The target is the bacterial oxidoreductase ylbE: MYLASSELDWVILRPGTLVDSQGSGKVSAGLAIAYGEIPRDDVAAVLAALVERPGISRQIIELTQGATPIDLALSTLIPR

The starting binder is a nanobody, numbered sequentially along its chain: QVQLVESGGGLVQAGGTLKLSCAASGSISSMPLMAWYRQAPGKQRELVASIYKDGTITYADSVKGRFTISKDNAENTLYLRMNSLKPEDTAVYYCKATNIEGFIQLRYWGQGTQVTVSS

Modelled complex:
Amino acid sequence: MYLASSELDWVILRPGTLVDSQGSGKVSAGLAIAYGEIPRDDVAAVLAALVERPGISRQIIELTQGATPIDLALSTLIPR
Amino acid sequence: QVQLVESGGGLVQAGGTLKLSCAASGSISSMPLMAWYRQAPGKQRELVASIYKDGTITYADSVKGRFTISKDNAENTLYLRMNSLKPEDTAVYYCKATNIEGFIQLRYWGQGTQVTVSS
Repeated sequence: MYLASSELDWVILRPGTLVDSQGSGKVSAGLAIAYGEIPRDDVAAVLAALVERPGISRQIIELTQGATPIDLALSTLIPR
Repeated sequence: QVQLVESGGGLVQAGGTLKLSCAASGSISSMPLMAWYRQAPGKQRELVASIYKDGTITYADSVKGRFTISKDNAENTLYLRMNSLKPEDTAVYYCKATNIEGFIQLRYWGQGTQVTVSS
């Protein structure tokens, strides 16, 4: 994969099944999460939150609806 | 690929004004988001100001009312006008352009320009 091997600052979201239900502001995010659904509004909120987090870089983030507020879920993805 | 080059940094006394420029190697009119970040020694890089393609502008609370972000699409240049500068504004200032294609974010960074505010 050209993007994964590059020196660029990239992030890729892999959301689960997109649905039109109202966004909850809570997700399950990580590299290997269970398959599930996610409201489109929550995907958009995660995309916006990623703009503000340059510390999350060169990662593929799998994303479904879940129980964790978006800000907290993304905080766990910052490398130590 | 977009290359970004910042300029306009320097040494200035507290209360002074600087205008930073970020020249882009390609068109910026279609970029969903452009922003200025800064990094002081020993601190994490922090957002200073952002401008979205739709014209939405945000500022960090610490610079609100003193800094103005703008862009000139014809010149492919992002600006940061900094007024009433304080020593705590001392940092390397970085230009960022973010391209979003579907679920992929590509973030292009400049090399930075030093701003030093003396008391």

All structures here are computed, so every effect on binding is a prediction rather than a measurement.

Problem: The first step changes binder glutamine 105 to methionine and arginine 107 to leucine. Gln105 rests against target Leu50 and Val51, while Arg107 forms a salt bridge with target Asp9. Should we consider this variant a downgrade?

Solution: Yes, a large predicted downgrade, so the starting binder remains the parent sequence. No reliable pose emerges. Leucine cannot form the salt bridge, a plausible cause, although either substitution could contribute.

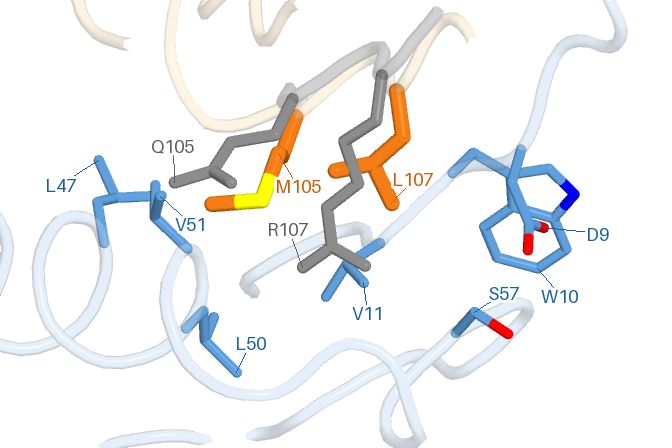
Arginine 107 to leucine and glutamine 105 to methionine near target Asp9, Leu50 and Val51, with old side chains gray, new ones orange and target residues blue. Each close-up shows one of several predicted models, with close polar atoms joined by dashes; the text counts only contacts that most of the models share.

Problem: Binder Phe103 lies against target Leu13, Pro15 and Val43, and binder Gln105 hydrogen-bonds to the backbone of target Leu47. Does changing phenylalanine 103 to tyrosine and glutamine 105 to asparagine weaken binding?

Solution: Yes, predicted binding falls sharply, and the binder's placement is uncertain. The added hydroxyl may suit the nonpolar patch poorly, or asparagine may be too short.

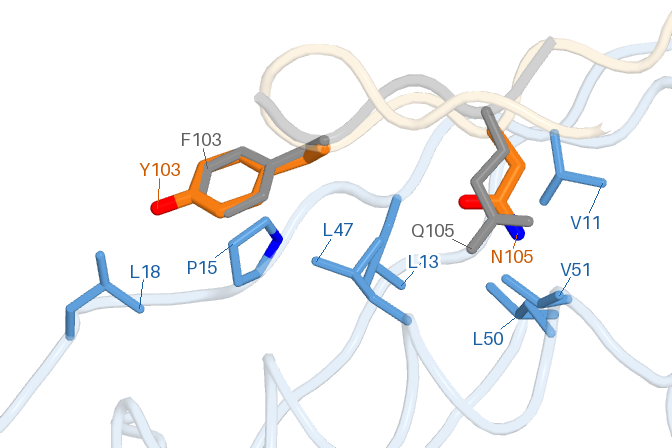
Phenylalanine 103 to tyrosine and glutamine 105 to asparagine, with target Leu13, Pro15 and Leu47.

Problem: Would changing phenylalanine 103 to methionine, on that same patch, and arginine 107 to asparagine, beside target Asp9, make the binder better?

Solution: Probably not; it looks worse, with no dependable pose. Methionine is nonpolar but has no ring, and asparagine lacks arginine's reach and charge. Either loss could matter.

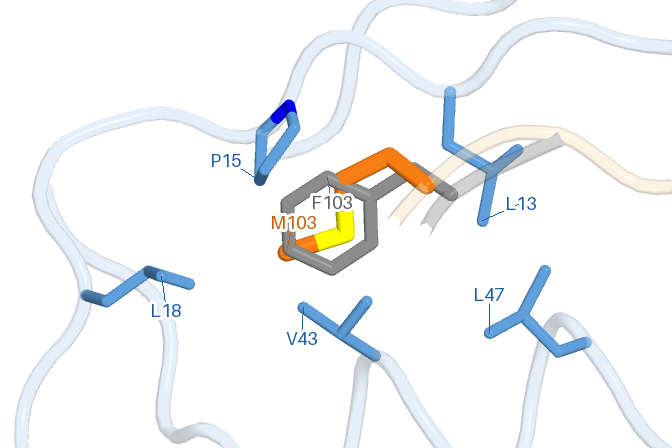
Phenylalanine 103 to methionine, with target Leu13, Pro15 and Val43.

Problem: Binder Leu33, in CDR1, touches target Val51, while binder Phe103 covers the nonpolar patch. In your view, does changing leucine 33 to phenylalanine and phenylalanine 103 to glutamine make the binder stick better?

Solution: No, modelled binding is far worse, and the contacts are uncertain. A polar amide probably replaces the ring badly, though extra bulk at 33 may also hurt.

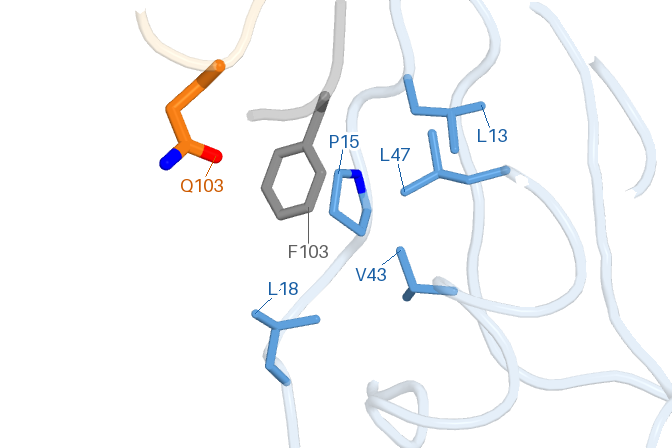
Phenylalanine 103 to glutamine, overlaid on the parent pose beside target Leu13, Pro15 and Val43.

Problem: Next to Phe103 and its patch, binder Ile104 contacts target Leu3 and Ile12. Does changing phenylalanine 103 to aspartate and isoleucine 104 to threonine impair binding?

Solution: Yes, predicted binding is severely impaired, with no convincing pose. Both substitutions bring polar groups to greasy surfaces, where shedding water is probably costly.

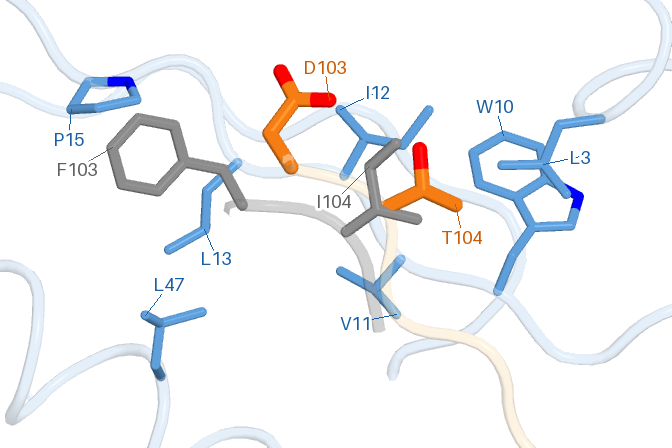
Phenylalanine 103 to aspartate and isoleucine 104 to threonine, overlaid on the parent pose near target Leu3, Ile12 and Leu13.

Problem: Binder Thr98, in CDR3, has no consistent target contact. Does changing threonine 98 to valine give a tighter or a looser binder than the parent sequence?

Solution: Looser, by prediction. Val98 only grazes target Val51, and binder Trp109 loses its packing against target Pro54. The threonine hydroxyl may help position the loop in this sequence.

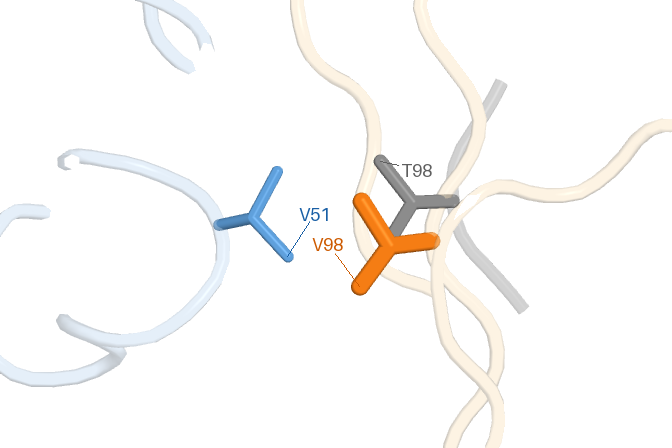
Threonine 98 to valine, with target Val51.

Problem: This step changes binder phenylalanine 103 to serine and arginine 107 to tyrosine, replacing the ring against target Pro15 and the charge beside target Asp9. Is that a downgrade?

Solution: Yes, a steep predicted one, without a trustworthy pose. Nonpolar packing and the salt bridge are presumably lost together.

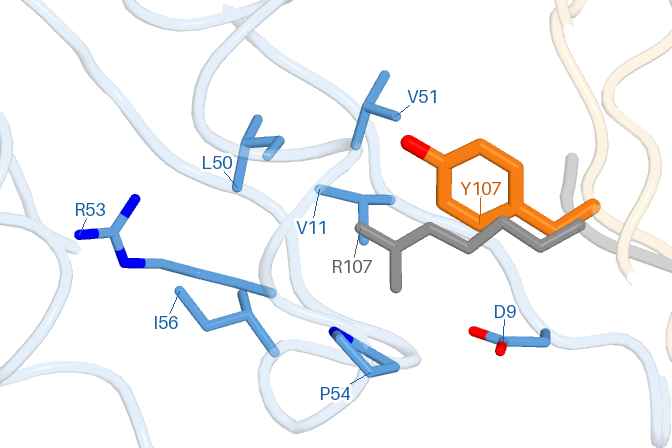
Arginine 107 to tyrosine, overlaid on the parent pose near target Asp9, Leu50 and Ile56.

Problem: Binder Lys53, in CDR2, makes no lasting target contact. Binder Gln105 pairs backbones with target Val11 and sits among target Leu47, Leu50 and Val51. Does changing lysine 53 to arginine and glutamine 105 to leucine weaken binding?

Solution: No, it strengthens predicted binding, and both substitutions enter the parent sequence. Leu105 gives up the hydrogen bond to target Leu47 but keeps the backbone pairing and packing. Binder Pro32, Ile100 and Arg107 gain contacts, while binder Tyr37, Lys96 and Trp109 lose some. Leucine plausibly suits this nonpolar face of a target helix, but Arg53, though still without a steady contact, could contribute.

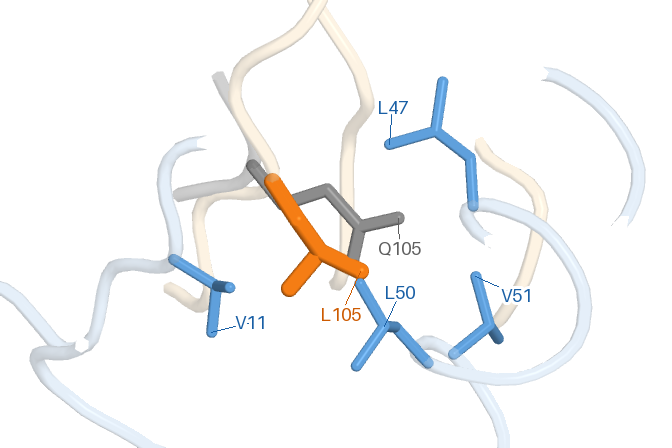
Glutamine 105 to leucine, with target Val11, Leu47, Leu50 and Val51.

Problem: Binder Thr98 now touches target Val51, and binder Ile104 still meets target Leu3 and Ile12. Would changing threonine 98 to valine and isoleucine 104 to leucine make the binder better?

Solution: Probably not; it looks about unchanged, and neither substitution is kept. Val98 retains its contact, while Leu104 loses target Ile12. Binder Leu106 gains target Leu8 and binder Ile100 loses target Val51, so the shifts may cancel.

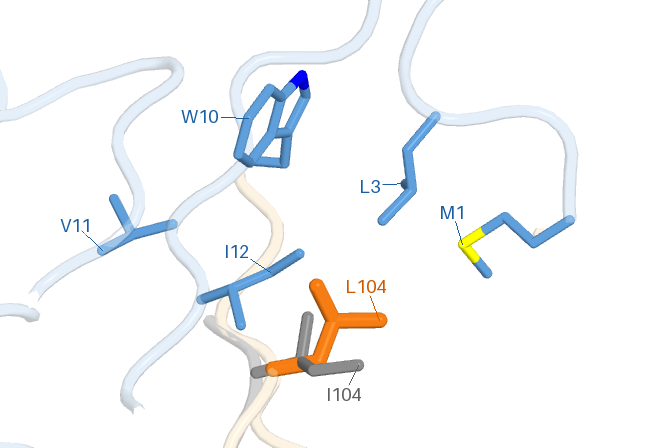
Isoleucine 104 to leucine, with target Leu3 and Ile12.

Problem: Binder Ile104 lies against target Leu3 and Ile12, and binder Leu106 against target Trp10. Would you say that changing isoleucine 104 to valine and leucine 106 to arginine makes the binder stick better?

Solution: Yes, computed binding improves, and this becomes the parent sequence. Val104 keeps target Ile12, while Arg106 merely brushes target Asp9 and Trp10. These contacts do not explain the gain, though a positive charge near the aspartate might help.

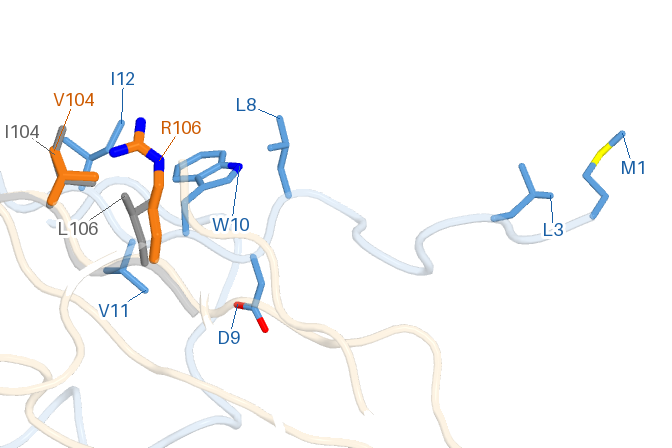
Isoleucine 104 to valine and leucine 106 to arginine, with target Asp9, Trp10 and Ile12.

Problem: Binder Tyr52, in CDR2, leans on target Glu52, and binder Val104 on target Ile12. Does changing tyrosine 52 to alanine and valine 104 to isoleucine impair binding?

Solution: Yes, modelled binding is impaired. Ile104 holds the same contact, but Ala52 has no steady partner. Losing the ring is a likely cause, although this step does not isolate it.

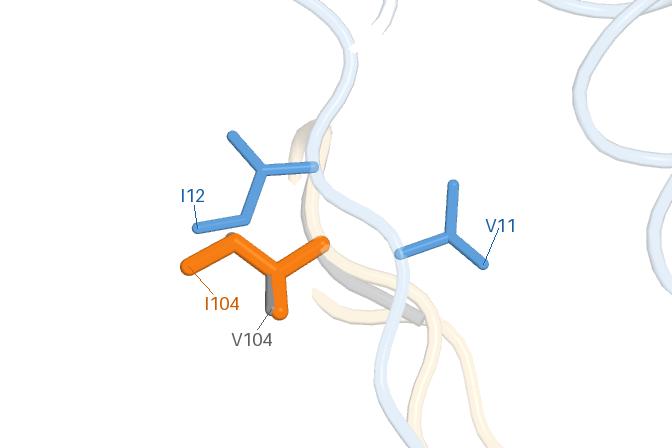
Valine 104 to isoleucine, with target Val11 and Ile12.

Problem: Binder Ile100 touches target Leu47, and binder Val104 touches target Ile12. Is binding tighter or looser after changing isoleucine 100 to valine and valine 104 to methionine?

Solution: Looser, the prediction says. Both positions keep their partners, so the contacts offer no clear explanation.

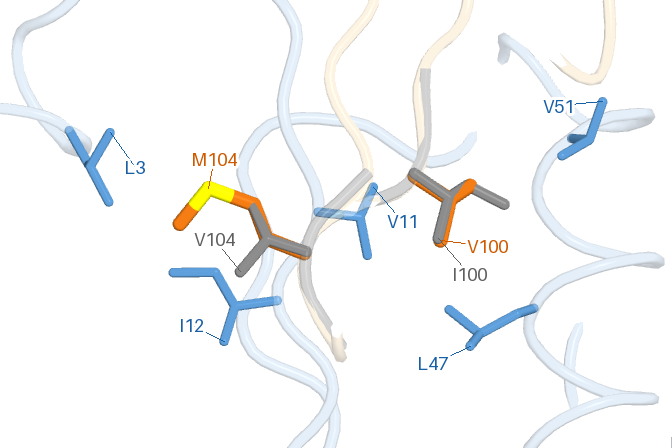
Valine 104 to methionine and isoleucine 100 to valine, with target Ile12 and Leu47.

Problem: Binder Phe103 pairs backbones with target Leu13 and nestles against target Leu13, Pro15, Leu18 and Val43. Should changing phenylalanine 103 to glycine count as a downgrade?

Solution: Yes, a major predicted downgrade, with no reliable pose. This lone substitution shows that Phe103 itself matters, probably because its ring fills the patch, whereas glycine leaves it empty and loosens the backbone.

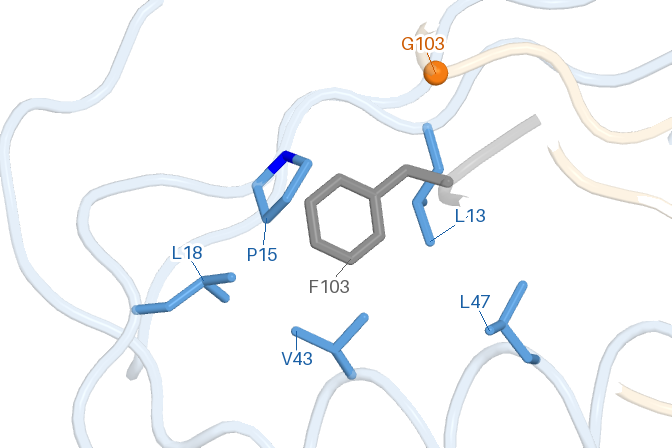
Phenylalanine 103 to glycine, with target Leu13, Pro15, Leu18 and Val43.

Problem: Binder Leu105 contacts target Leu50 and Val51, and binder Arg107 pairs with target Asp9. Does changing leucine 105 to tyrosine and arginine 107 to leucine weaken binding?

Solution: Yes, expected binding drops greatly, and the pose is uncertain. Tyrosine may crowd the target helix, while leucine cannot supply arginine's polar interactions.

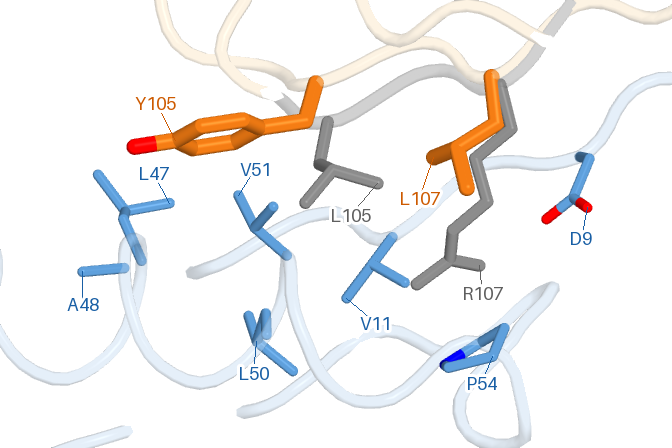
Arginine 107 to leucine and leucine 105 to tyrosine, overlaid on the parent pose near target Asp9, Leu50 and Val51.

Problem: Besides its salt bridge, binder Arg107 hydrogen-bonds to the backbone of target Leu50, Arg53 and Ile56. Would changing only arginine 107 to tyrosine make the binder better?

Solution: Probably not; it looks far worse and cannot be placed with confidence. A neutral ring with one hydroxyl seems unable to replace a charged group that donates hydrogen bonds in several directions.

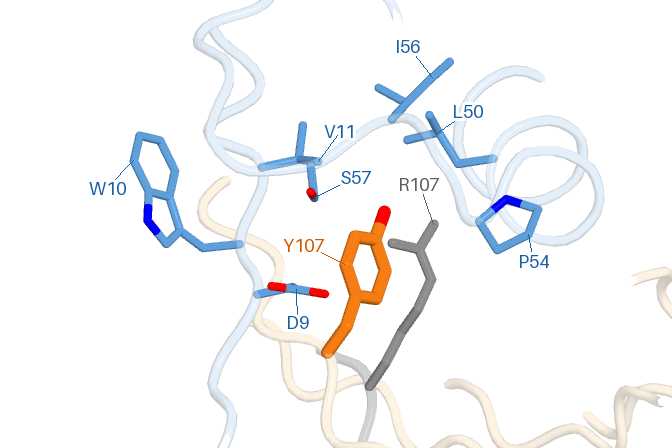
Arginine 107 to tyrosine, with target Asp9, Leu50 and Ile56.

Problem: Binder Ile100 meets target Leu47, and binder Leu105 meets target Leu50 and Val51. Does changing isoleucine 100 to leucine and leucine 105 to lysine help the binder stick?

Solution: No, predicted binding is much worse, with no dependable pose. Burying lysine's charge against a nonpolar helix is the likelier fault, though the substitution at 100 may share the blame.

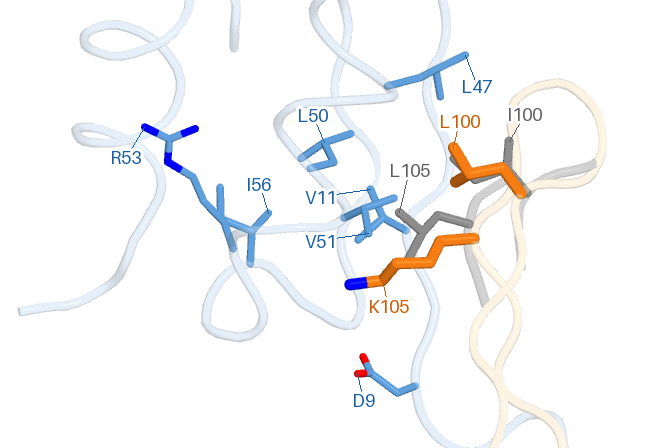
Leucine 105 to lysine and isoleucine 100 to leucine, with target Leu47, Leu50 and Val51.

Problem: Binder Lys96 only skims target Pro54. Does changing lysine 96 to tryptophan impair binding?

Solution: Yes, computed binding suffers. Trp96 makes just a glancing contact with target Val51, so the binder apparently gives up a charged hydrogen-bond donor for little packing.

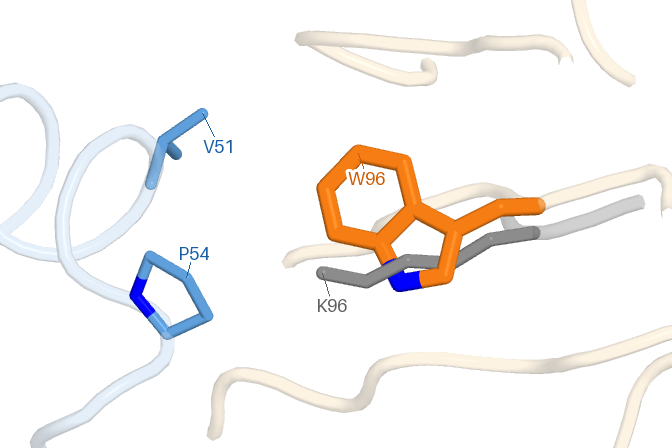
Lysine 96 to tryptophan, with target Val51 and Pro54.

Problem: Binder Arg107 links target Asp9 with the backbone of target Leu50, Arg53 and Ile56. Does changing arginine 107 to lysine give a tighter or a looser binder?

Solution: Far looser, by prediction. Lys107 keeps the backbone pairing with target Asp9 and hydrogen-bonds to the backbone of target Pro54 and Ile56, but the salt bridge and the bonds to target Leu50 and Arg53 disappear. Charge alone seems insufficient without arginine's broad, flat guanidinium group.

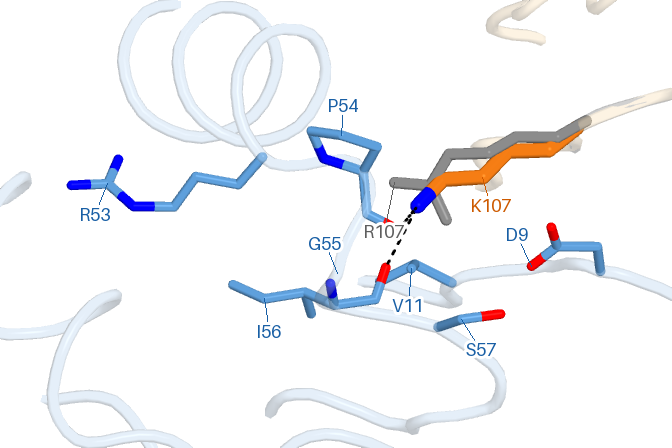
Arginine 107 to lysine, with target Asp9, Pro54 and Ile56.

Problem: Binder Leu33 rests against target Val51. Should we consider leucine 33 to aspartate a downgrade from the parent sequence?

Solution: No, it is a large predicted upgrade, and it is kept. Asp33 still touches target Val51. In the binder's framework, Tyr37 gains a hydrogen bond to target Glu52 and packing against target Pro54, and binder Leu47 now meets target Glu52. The benefit may be indirect, with aspartate letting the framework settle against this target loop.

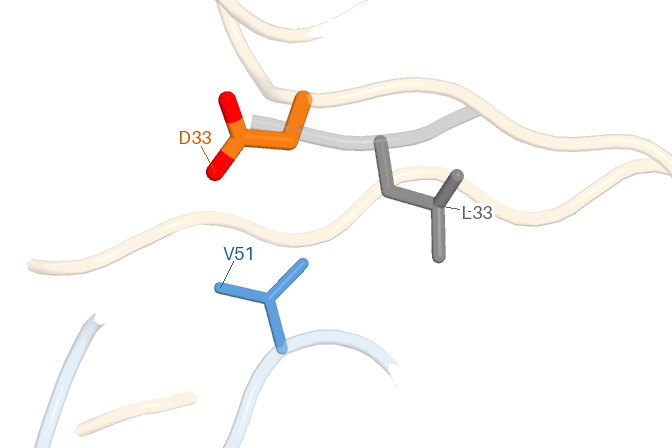
Leucine 33 to aspartate, with target Val51.

The best design, predicted to bind far better than the start, carries Asp33, Arg53, Val104, Leu105 and Arg106: QVQLVESGGGLVQAGGTLKLSCAASGSISSMPDMAWYRQAPGKQRELVASIYRDGTITYADSVKGRFTISKDNAENTLYLRMNSLKPEDTAVYYCKATNIEGFVLRRYWGQGTQVTVSS

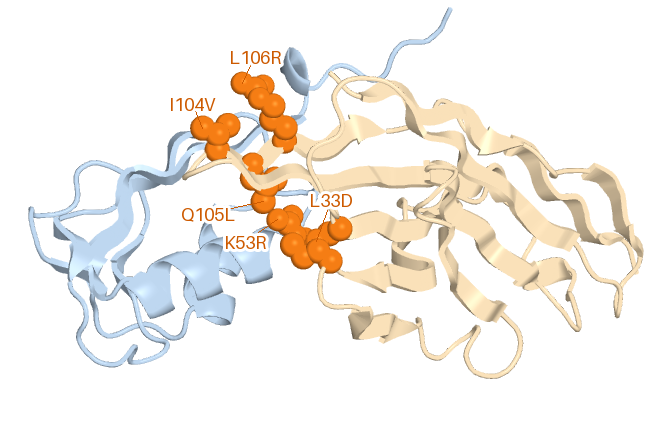
The final complex, with the target pale blue, the binder pale orange and side chains that differ from the start as orange spheres.

What, then, does this target want? The predictions favor a CDR3 whose backbone at 103, 105 and 107 pairs with the target strand at Leu13, Val11 and Asp9. They favor phenylalanine at 103 for the nonpolar patch and arginine at 107 for the salt bridge and bonds to the target backbone. Aliphatic side chains at 100, 104 and 105 complete the packing, although Val104, Leu105, Arg53 and Arg106 each arrive in paired substitutions and earn no separate credit.

Around this core, the models prefer aspartate at binder 33, with binder Tyr37, Ser50 and Lys96 offering polar partners to target Glu52, binder Tyr52 covering target Val51, and binder Trp109 meeting target Asp9 and Pro54. They argue against removing the ring at 103, placing tryptophan at 96, or replacing Arg107 even with lysine and, less certainly, against a charged or aromatic side chain at 105.